Target, a phasin domain-containing protein from Phyllobacterium: MAIDWITTLQEQADFATQIAEDVNQTLDLPDLTPGQASRLYRTVEQGAQTFDRIIDEMEQHDLDVSLTAAAETIADVWTNLSVATANKVRVLQGLAPIEFPRSKDEA

Starting binder, a nanobody: EVQLVESGGGLVQPGGSLRLSCAASGFTFSDYYMSWVRQAPGKGLEWIGRIDEEDSTFYNPSLKSLVTISRDNSKNTLYLQMNSLRAEDTATYYCARLDGKSPIIFLVLDDDEYWGQGTTVTVSS

In silico complex, binder last:
């Protein structure tokens, strides 16, 4: 296999960091509507799903524990963004925020 | 008045290439970050990449091997070159002006003033 996993994860981490900065700034906008928050949530979920496919491919290659740990850190960024955006939608609709369990870490 | 008009979409076979154009008017084109985003049917918006005032690019790493963004300031035109297209690249593609240093995701908030009507690319055998 010719995949450079170190470079791949570095690029994915840089991207996730940029998206997190943009999402957090957007969540602070004073006039954000429930519809806008819902589209933001769906965009975050699309990004999370794309990164999940990378995780699935890594699992096929029996990689070093340090690479797996780095990938889990990136996955946590996407999870935190999904939770933050979903809760913003709930709050804007007049609902209380909820705490979402992280699927793997909460066994 | 800011106007962005995308063109160049159409039907292409898998493995094919396509170049999309975005004609810009109503602002000093060279002073702004520009971006491409896409939306596949039934999916959320997917950010493709951006180009800054100094022509430095930053891409969604999951699409980096597929795409190249460039601009021609003398023609006020932004370009998206796409190669090795796959069925999953079927989407409507939008160009967007990033106002100042606004967050890239801000454009997904349905602000028509800063993005065009889109051009549709269909990748089908």
């Amino acid at each position: 296999m010719a995949i450079d996993w170190i470079t791949t994860l570095q690029e994915q981490a840089d991207f996730a960091t940029q998206i997190a900065e943009d999402v957090n700034q957007t969540l602070d906008l004073p006039d954000l509507t429930p519809g806008q928050a819902s589209r933001l949530y769906r965009t975050v979920e699309q990004g999370a799903q794309t990164f999940d496919r990378i995780i699935d491919e890594m699992e096929q290659h029996d990689l070093d524990v340090s690479l797996t740990a780095a990938a889990e850190t990136i996955a946590d960024v996407w999870t935190n963004l999904s939770v933050a955006t979903a809760n913003k939608v709930r709050v804007l609709q007049g609902l209380a925020p909820i705490e979402f369990p992280r699927s793997k870490d909460e066994a | 008045e800011v106007q962005l008009v995308e063109s160049g979409g159409g039907l292409v076979q898998p493995g094919g290439s396509l170049r999309l154009s975005c004609a810009a008017s109503g602002f000093t084109f060279s002073d702004y970050y520009m971006s491409w985003v896409r939306q596949a049917p039934g999916k959320g918006l997917e950010w493709i990449g951006r180009i800054d005032e100094e022509d430095s690019t930053f891409y969604n790493p999951s699409l980096k091997s597929l795409v190249t963004i460039s601009r021609d300031n003398s023609k006020n035109t932004l370009y998206l070159q796409m190669n090795s297209l796959r069925a999953e690249d079927t989407a409507t593609y939008y160009c967007a002006r990033l106002d100042g240093k606004s967050p890239i995701i801000f454009l997904v908030l349905d602000d028509d003033e800063y993005w065009g009507q889109g051009t549709t690319v269909t990748v089908s055998s």

The site is largely helical, with the target's hydrophobic Phe15 and Ile19 among polar and charged neighbors. The binder's framework residues Trp47, Asn60 and Pro61 gather around target Phe15, joined by Phe58 from the CDR2 loop. Binder Ser62 hydrogen-bonds to target Gln12, and binder Lys64 pairs with target Glu11. In the binder's long CDR3 loop, residues 103 to 105 rest against target Asp22, while Asp110 forms a salt bridge with target Arg39.

All structures and effects on binding here are computed estimates that no experiment has tested. Numbering is sequential along each chain, without an antibody scheme. Each mutant is made from the best binder so far, the incumbent.

## Mutant 1

What happens when CDR3 changes phenylalanine 106 to tryptophan, valine 108 to threonine and leucine 109 to tyrosine?

Result: A predicted loss, so the starting design stays. Binder Phe106 has no stable contact beforehand, Val108 grazes target Leu40, and Leu109 grazes target Leu29 and Gln36. The mutant cannot be placed reliably on the target, leaving the cause unclear.

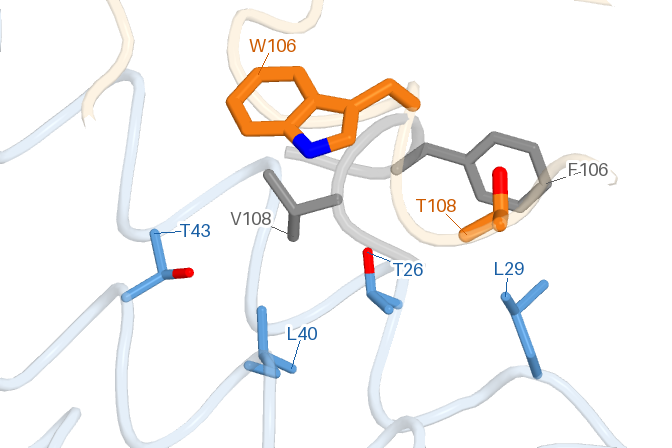
Valine 108 to threonine and phenylalanine 106 to tryptophan, laid onto the earlier pose, with old side chains gray, new ones orange and target Thr26, Leu29, Leu40 and Thr43 blue. Only one of the repeated predictions is pictured each time, with dashes for its possible hydrogen bonds; a bond that most other predictions lack is treated as absent in the text.

## Mutant 2

What comes of a swap within CDR3, proline 103 to phenylalanine and phenylalanine 106 to proline?

Result: Predicted binding is about the same, and the incumbent stays. Binder Phe103 keeps proline's contact with target Asp22, adds a backbone hydrogen bond to it and reaches target Ile19. Position 106 remains unengaged. Added contacts need not improve a design.

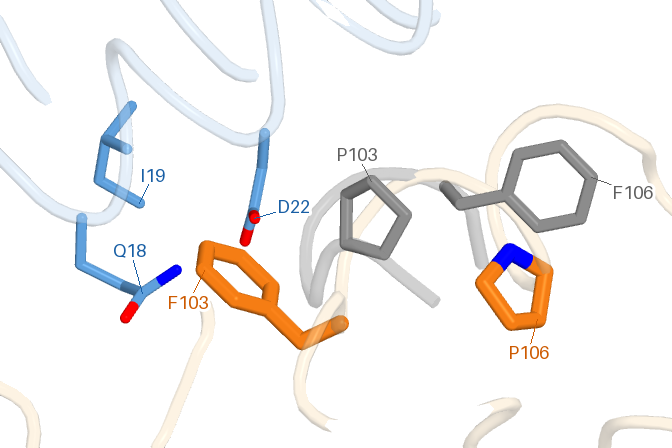
Proline 103 to phenylalanine and phenylalanine 106 to proline, with target Gln18, Ile19 and Asp22 in the new pose.

## Mutant 3

How does isoleucine 105 to leucine fare alongside phenylalanine 106 to proline?

Result: A predicted tie, and neither mutation is kept. Binder Ile105 lies against target Asp22; leucine also bonds to it through the backbone and touches target Val23. Binder Val108 settles onto target Leu40, while Pro106 finds no lasting partner.

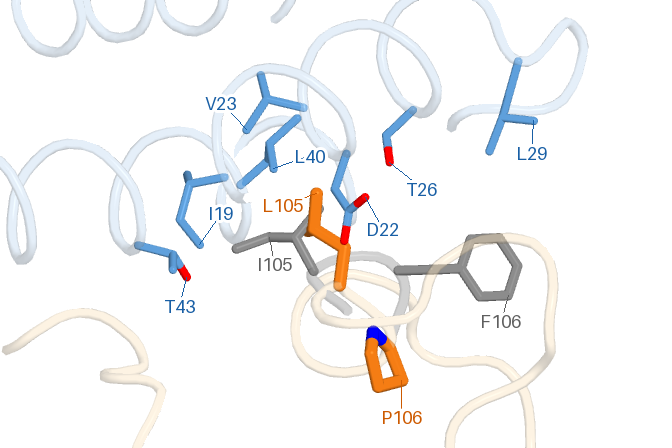
Isoleucine 105 to leucine and phenylalanine 106 to proline, with target Asp22, Val23 and Leu40.

## Mutant 4

What if phenylalanine 58 to leucine, in CDR2, accompanies proline 103 to alanine and isoleucine 105 to leucine?

Result: The predicted loss is large, and the mutant is dropped. In the incumbent, Phe58 covers target Phe15 and Gln18, and the other two residues touch target Asp22. Altering both patches may unsettle the interface, but there is no dependable pose to check.

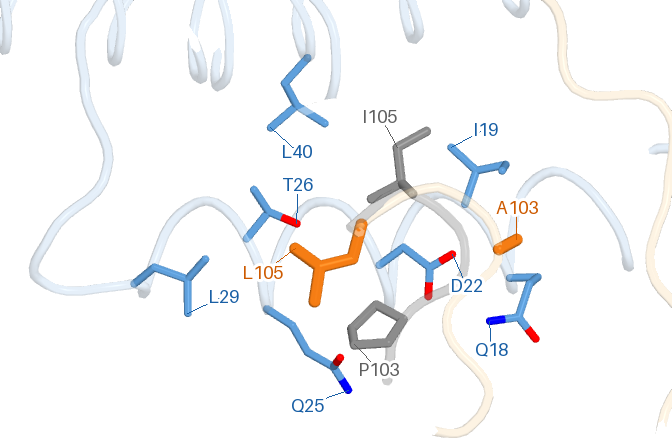
Isoleucine 105 to leucine and proline 103 to alanine, with target Ile19, Asp22 and Thr26.

## Mutant 5

What follows from proline 103 to lysine, leucine 109 to serine and aspartate 110 to tyrosine?

Result: The incumbent stays, as these bring a predicted loss. Tyrosine lacks the charge that pairs binder Asp110 with target Arg39. Lysine could in principle pair with target Asp22, which proline touches, but the mutant's placement is too uncertain to tell.

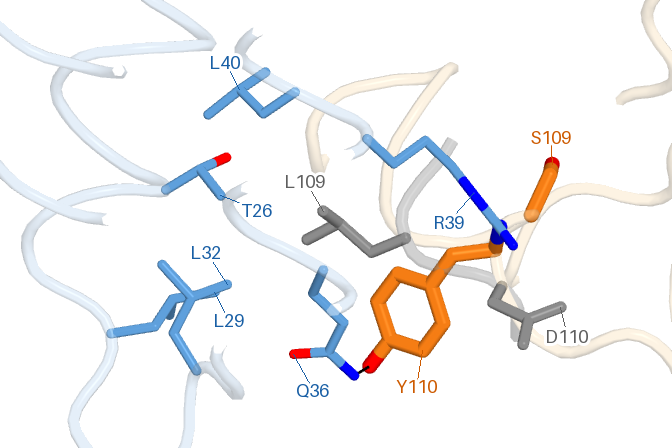
Aspartate 110 to tyrosine and leucine 109 to serine, with target Leu29, Gln36 and Arg39.

## Mutant 6

How does CDR3 respond to small polar residues: proline 103 to serine, isoleucine 105 to serine and phenylalanine 106 to serine?

Result: The prediction hardly moves, and the serines are not kept. Binder position 103 loosens its contact with target Asp22, position 105 shifts from that residue to target Thr26, and 106 stays free. None of the original three side chains seems essential here.

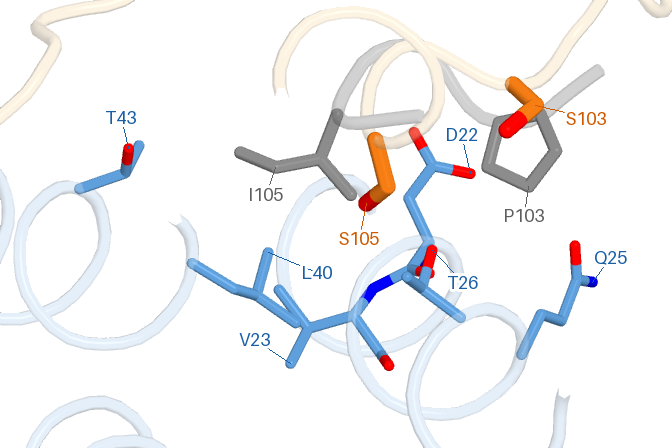
Isoleucine 105 to serine and proline 103 to serine, with target Asp22, Gln25 and Thr26.

## Mutant 7

What do isoleucine 104 to lysine, valine 108 to leucine and leucine 109 to tyrosine do together?

Result: Predicted binding holds level, leaving the incumbent in place. Binder Lys104 gives up isoleucine's packing against target Ile19 and Asp22. Meanwhile, binder Leu108 makes a backbone hydrogen bond to target Arg39, and Tyr109 spreads over target Thr26, Leu32 and Gln36. These changes may cancel.

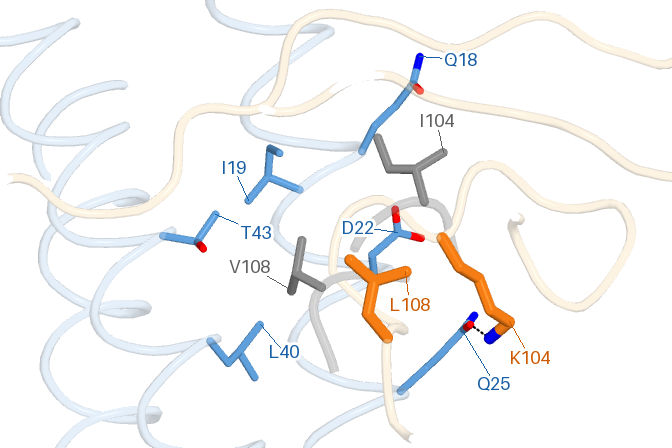
Isoleucine 104 to lysine and valine 108 to leucine, with target Ile19, Asp22 and Leu40.

## Mutant 8

Where do proline 103 to isoleucine, isoleucine 105 to leucine and aspartate 110 to glycine lead?

Result: No clear gain or loss is predicted, so nothing carries forward. Binder Ile103 trades packing on target Asp22 for a backbone hydrogen bond and reaches target Ile19. Binder Val108 engages target Arg39 and Leu40. Possibly offsetting this, glycine removes the salt bridge and binder Phe58 leaves target Phe15.

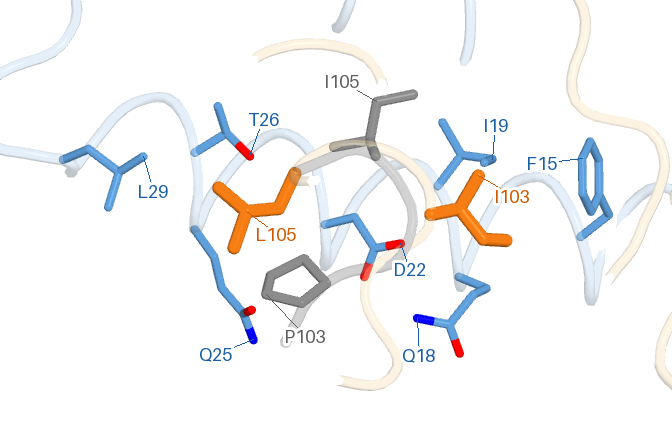
Isoleucine 105 to leucine and proline 103 to isoleucine, with target Ile19, Asp22, Thr26 and Leu29.

## Mutant 9

What about two neighbors, serine 102 to asparagine and proline 103 to isoleucine?

Result: A predicted gain makes this the incumbent. Binder Ser102 has no stable partner, whereas Asn102 lies against target Asp22 and hydrogen-bonds to its backbone and to target Gln25. Asparagine's longer reach and its amide, both donor and acceptor, suit this polar patch.

Binder Ile103 again meets target Ile19 and bonds to Asp22, plausibly through the backbone NH that proline lacks. Binder Val108 again engages target Arg39 and Leu40. Mutant 8 has those contacts without a gain, which points toward Asn102 but does not isolate it.

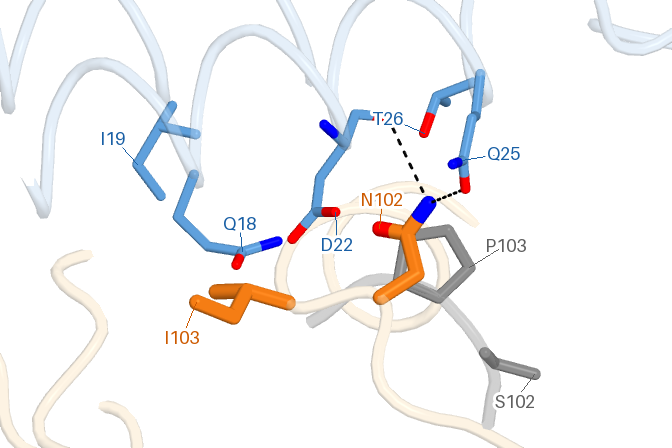
Proline 103 to isoleucine and serine 102 to asparagine, with target Ile19, Asp22 and Gln25 in the new pose.

## Mutant 10

How do aspartate 99 to proline, isoleucine 103 to methionine and isoleucine 105 to leucine compare with the incumbent?

Result: All three carry forward on a predicted gain. Binder Met103 keeps the backbone bond to target Asp22 but leans on target Gln18 instead of Ile19. Binder position 105 touches target Leu29 before and after, and 99 stays off the interface.

Elsewhere, binder Glu46 reaches target Gln46. Binder Leu107 meets target Leu40 and replaces Val108 as the binder's backbone partner for target Arg39. The loop appears to settle differently, though no single mutation can be credited.

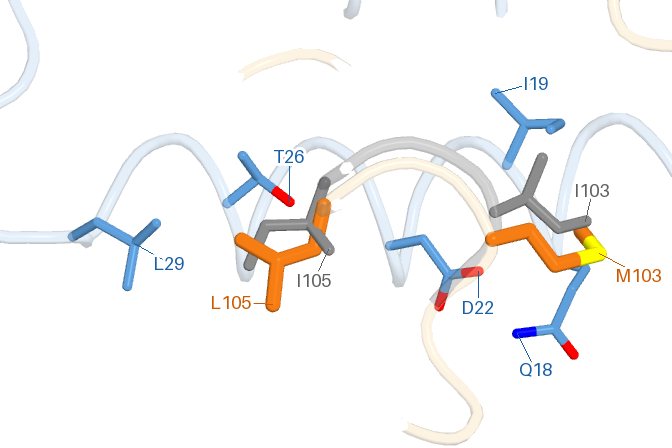
Isoleucine 103 to methionine and isoleucine 105 to leucine, with target Gln18, Ile19, Asp22 and Leu29.

## Mutant 11

What happens with serine 30 to glycine, in CDR1, plus methionine 103 to isoleucine and aspartate 110 to leucine?

Result: A large predicted loss rules this mutant out. Binder position 30 remains unengaged, and Ile103 returns to target Ile19. Binder Leu110 touches target Arg39 but cannot form a salt bridge, and binder Leu107 loses its bond to that arginine. Weaker polar anchoring may contribute, although binder Val108 regains its own bond.

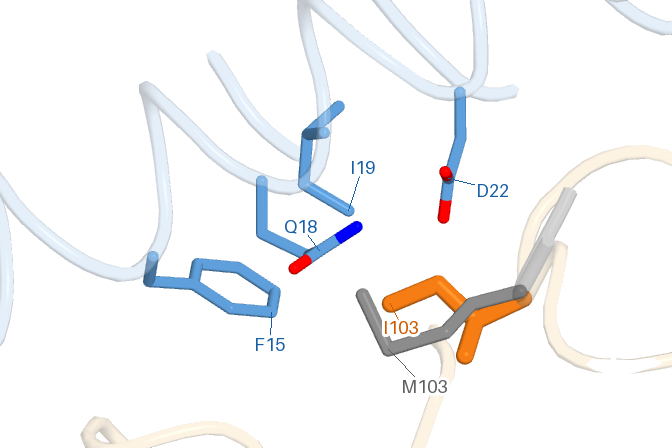
Methionine 103 to isoleucine, with target Phe15, Gln18, Ile19 and Asp22.

## Mutant 12

What is the effect of aspartate 55 to glycine, in CDR2, with methionine 103 to proline and aspartate 110 to glycine?

Result: The incumbent stands, since the predicted loss is large. No trustworthy pose emerges. Binder Asp55 has no steady contact to lose, but proline may forfeit the backbone bond to target Asp22, and glycine cannot pair charges with target Arg39.

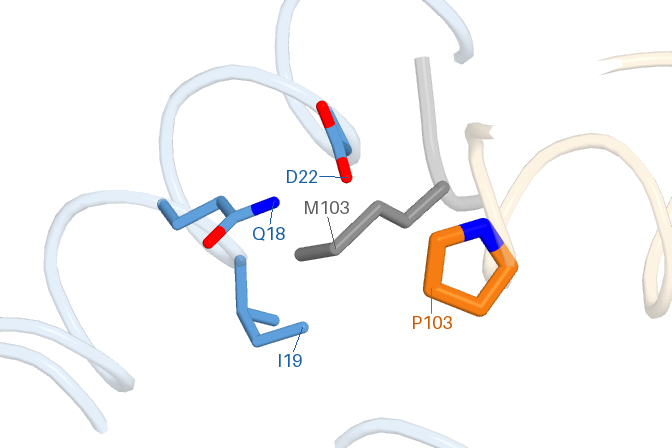
Methionine 103 to proline, with target Gln18, Ile19 and Asp22.

## Mutant 13

How does the binder take phenylalanine 58 to leucine, asparagine 102 to arginine and methionine 103 to histidine?

Result: It suffers a large predicted loss, and the mutations are discarded. The replaced residues contact target Phe15, Gln18, Asp22 and Gln25. Arginine may be too long to reproduce asparagine's hydrogen bonds, though without a reliable pose this is conjecture.

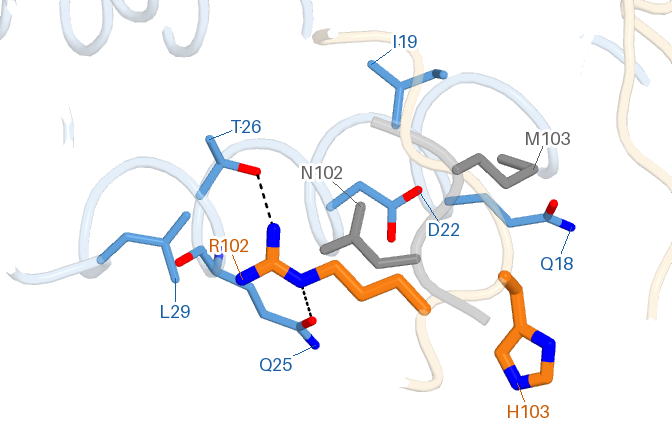
Asparagine 102 to arginine and methionine 103 to histidine, with target Gln18, Asp22 and Gln25.

## Mutant 14

What do methionine 103 to isoleucine and aspartate 110 to leucine do by themselves?

Result: The pair gives a large predicted loss and is set aside, so mutant 11's loss does not require Gly30. Binder position 103 again moves from target Gln18 to Ile19, and the salt bridge to target Arg39 becomes simple packing. Binder Leu107 lets go of target Leu40 and its bond to Arg39, and binder Glu46 leaves target Gln46.

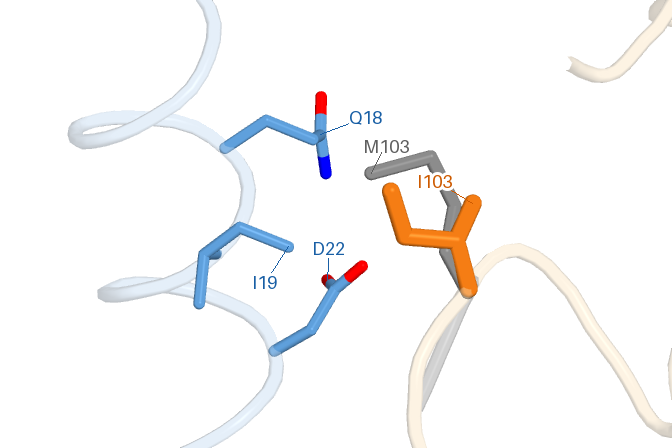
Methionine 103 to isoleucine, with target Gln18, Ile19 and Asp22.

## Mutant 15

What if tyrosine 59 to phenylalanine, in CDR2, joins asparagine 102 to methionine and leucine 107 to arginine?

Result: A large loss is predicted, and the incumbent remains. Binder position 59 still only brushes target Phe15. Binder Met102 touches target Asp22 and Gln25 without asparagine's hydrogen bonds. Binder Arg107 loses leucine's hold on target Arg39, Leu40 and Thr43, perhaps through charge repulsion, and binder Ile104 slips off target Ile19 and Val23.

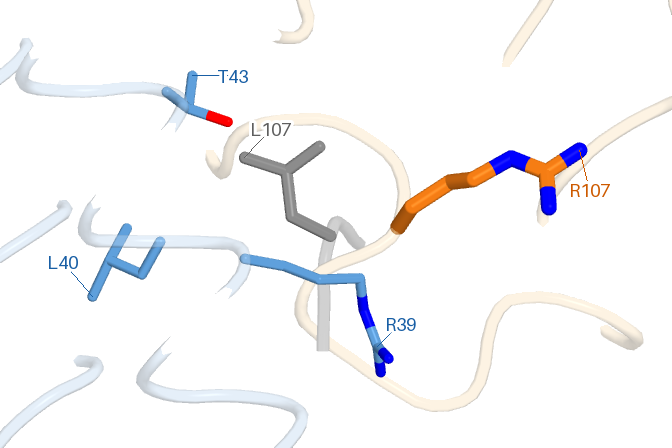
Leucine 107 to arginine, with target Arg39, Leu40 and Thr43.

## Mutant 16

What comes of removing charges through aspartate 31 to serine, in CDR1, lysine 101 to asparagine and aspartate 110 to glutamine?

Result: A predicted loss, so none is kept. Binder position 31 stays unengaged, and 101 still skims target Asp22. Neutral Gln110 touches target Arg39 without a salt bridge, and binder Leu107 detaches from target Arg39, Leu40 and Thr43, making this patch the likelier cause.

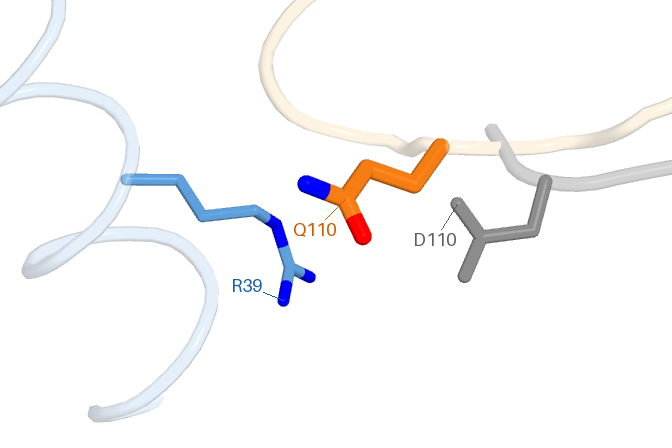
Aspartate 110 to glutamine, with target Arg39 in the new pose.

## Mutant 17

What happens when leucine 98 to aspartate, at the start of CDR3, accompanies methionine 103 to isoleucine and aspartate 110 to leucine?

Result: The mutant becomes the incumbent with a predicted gain. Binder Ile103 keeps the backbone bond to target Asp22, and Leu110 replaces the salt bridge with packing on target Arg39. Binder Lys43 gains a hydrogen bond to target Gln49 and binder Ile104 reaches target Thr26, while binder Phe58 and Leu105 lose their packing.

Only Asp98 separates this from mutant 14, so in this setting it turns a large predicted loss into a gain. Neither leucine nor aspartate at 98 steadily touches the target. An effect on loop shape or overall charge is possible, but the contacts do not establish one.

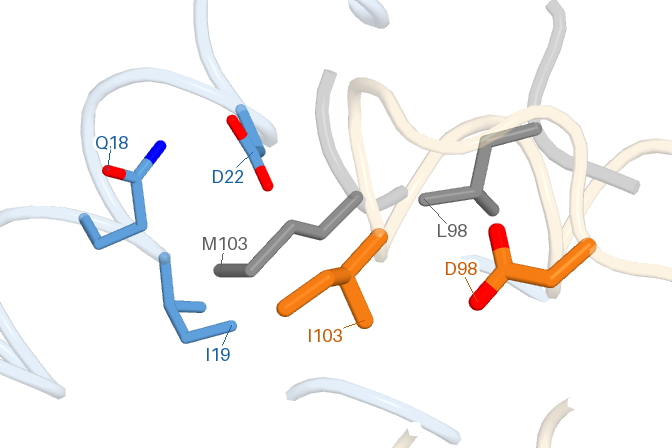
Methionine 103 to isoleucine and leucine 98 to aspartate, with target Gln18, Ile19 and Asp22.

## What the target wants

The best design is mutant 17: EVQLVESGGGLVQPGGSLRLSCAASGFTFSDYYMSWVRQAPGKGLEWIGRIDEEDSTFYNPSLKSLVTISRDNSKNTLYLQMNSLRAEDTATYYCARDPGKNIILFLVLLDDEYWGQGTTVTVSS

It carries Asp98, Pro99, Asn102, Ile103, Leu105 and Leu110, for a large predicted gain over the start and a confidently modeled interface.

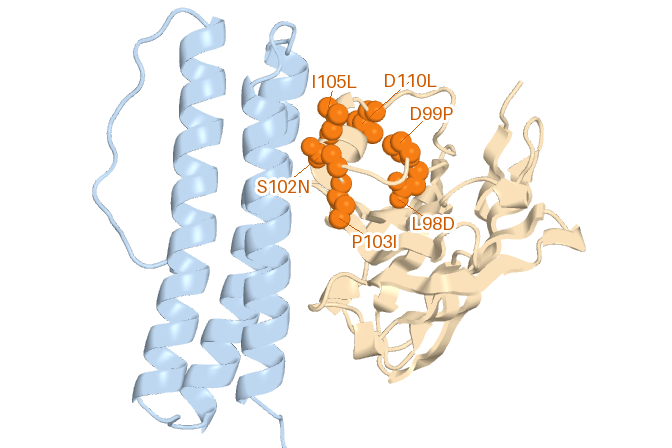
The whole final complex, with the target pale blue, the binder pale orange and side chains that differ from the start as orange spheres.

The predictions favor an interface shared between framework and CDR3. Binder Trp47, Asn60 and Pro61 surround target Phe15, while binder Lys43, Glu46, Ser62 and Lys64 make polar links to target Gln49, Thr50, Gln12 and Glu11, respectively. No mutant tests these framework positions.

In CDR3, the favored designs have a short amide at 102 for target Asp22 and Gln25, and isoleucine or methionine at 103 with a backbone free to bond to that aspartate. A hydrophobic residue at binder 104 covers target Ile19 and Val23. Nonpolar residues at binder 107 and 108 serve target Leu40 while offering backbone to target Arg39. At binder 110, the predictions favor aspartate, or leucine in company with Asp98 and Ile103.

They argue against combinations that replace binder Asn102, put arginine at 107 or put leucine at 58. Without Asp98, every mutant lacking Asp110 is at best a predicted tie, so a contact residue is best judged together with the rest of its loop.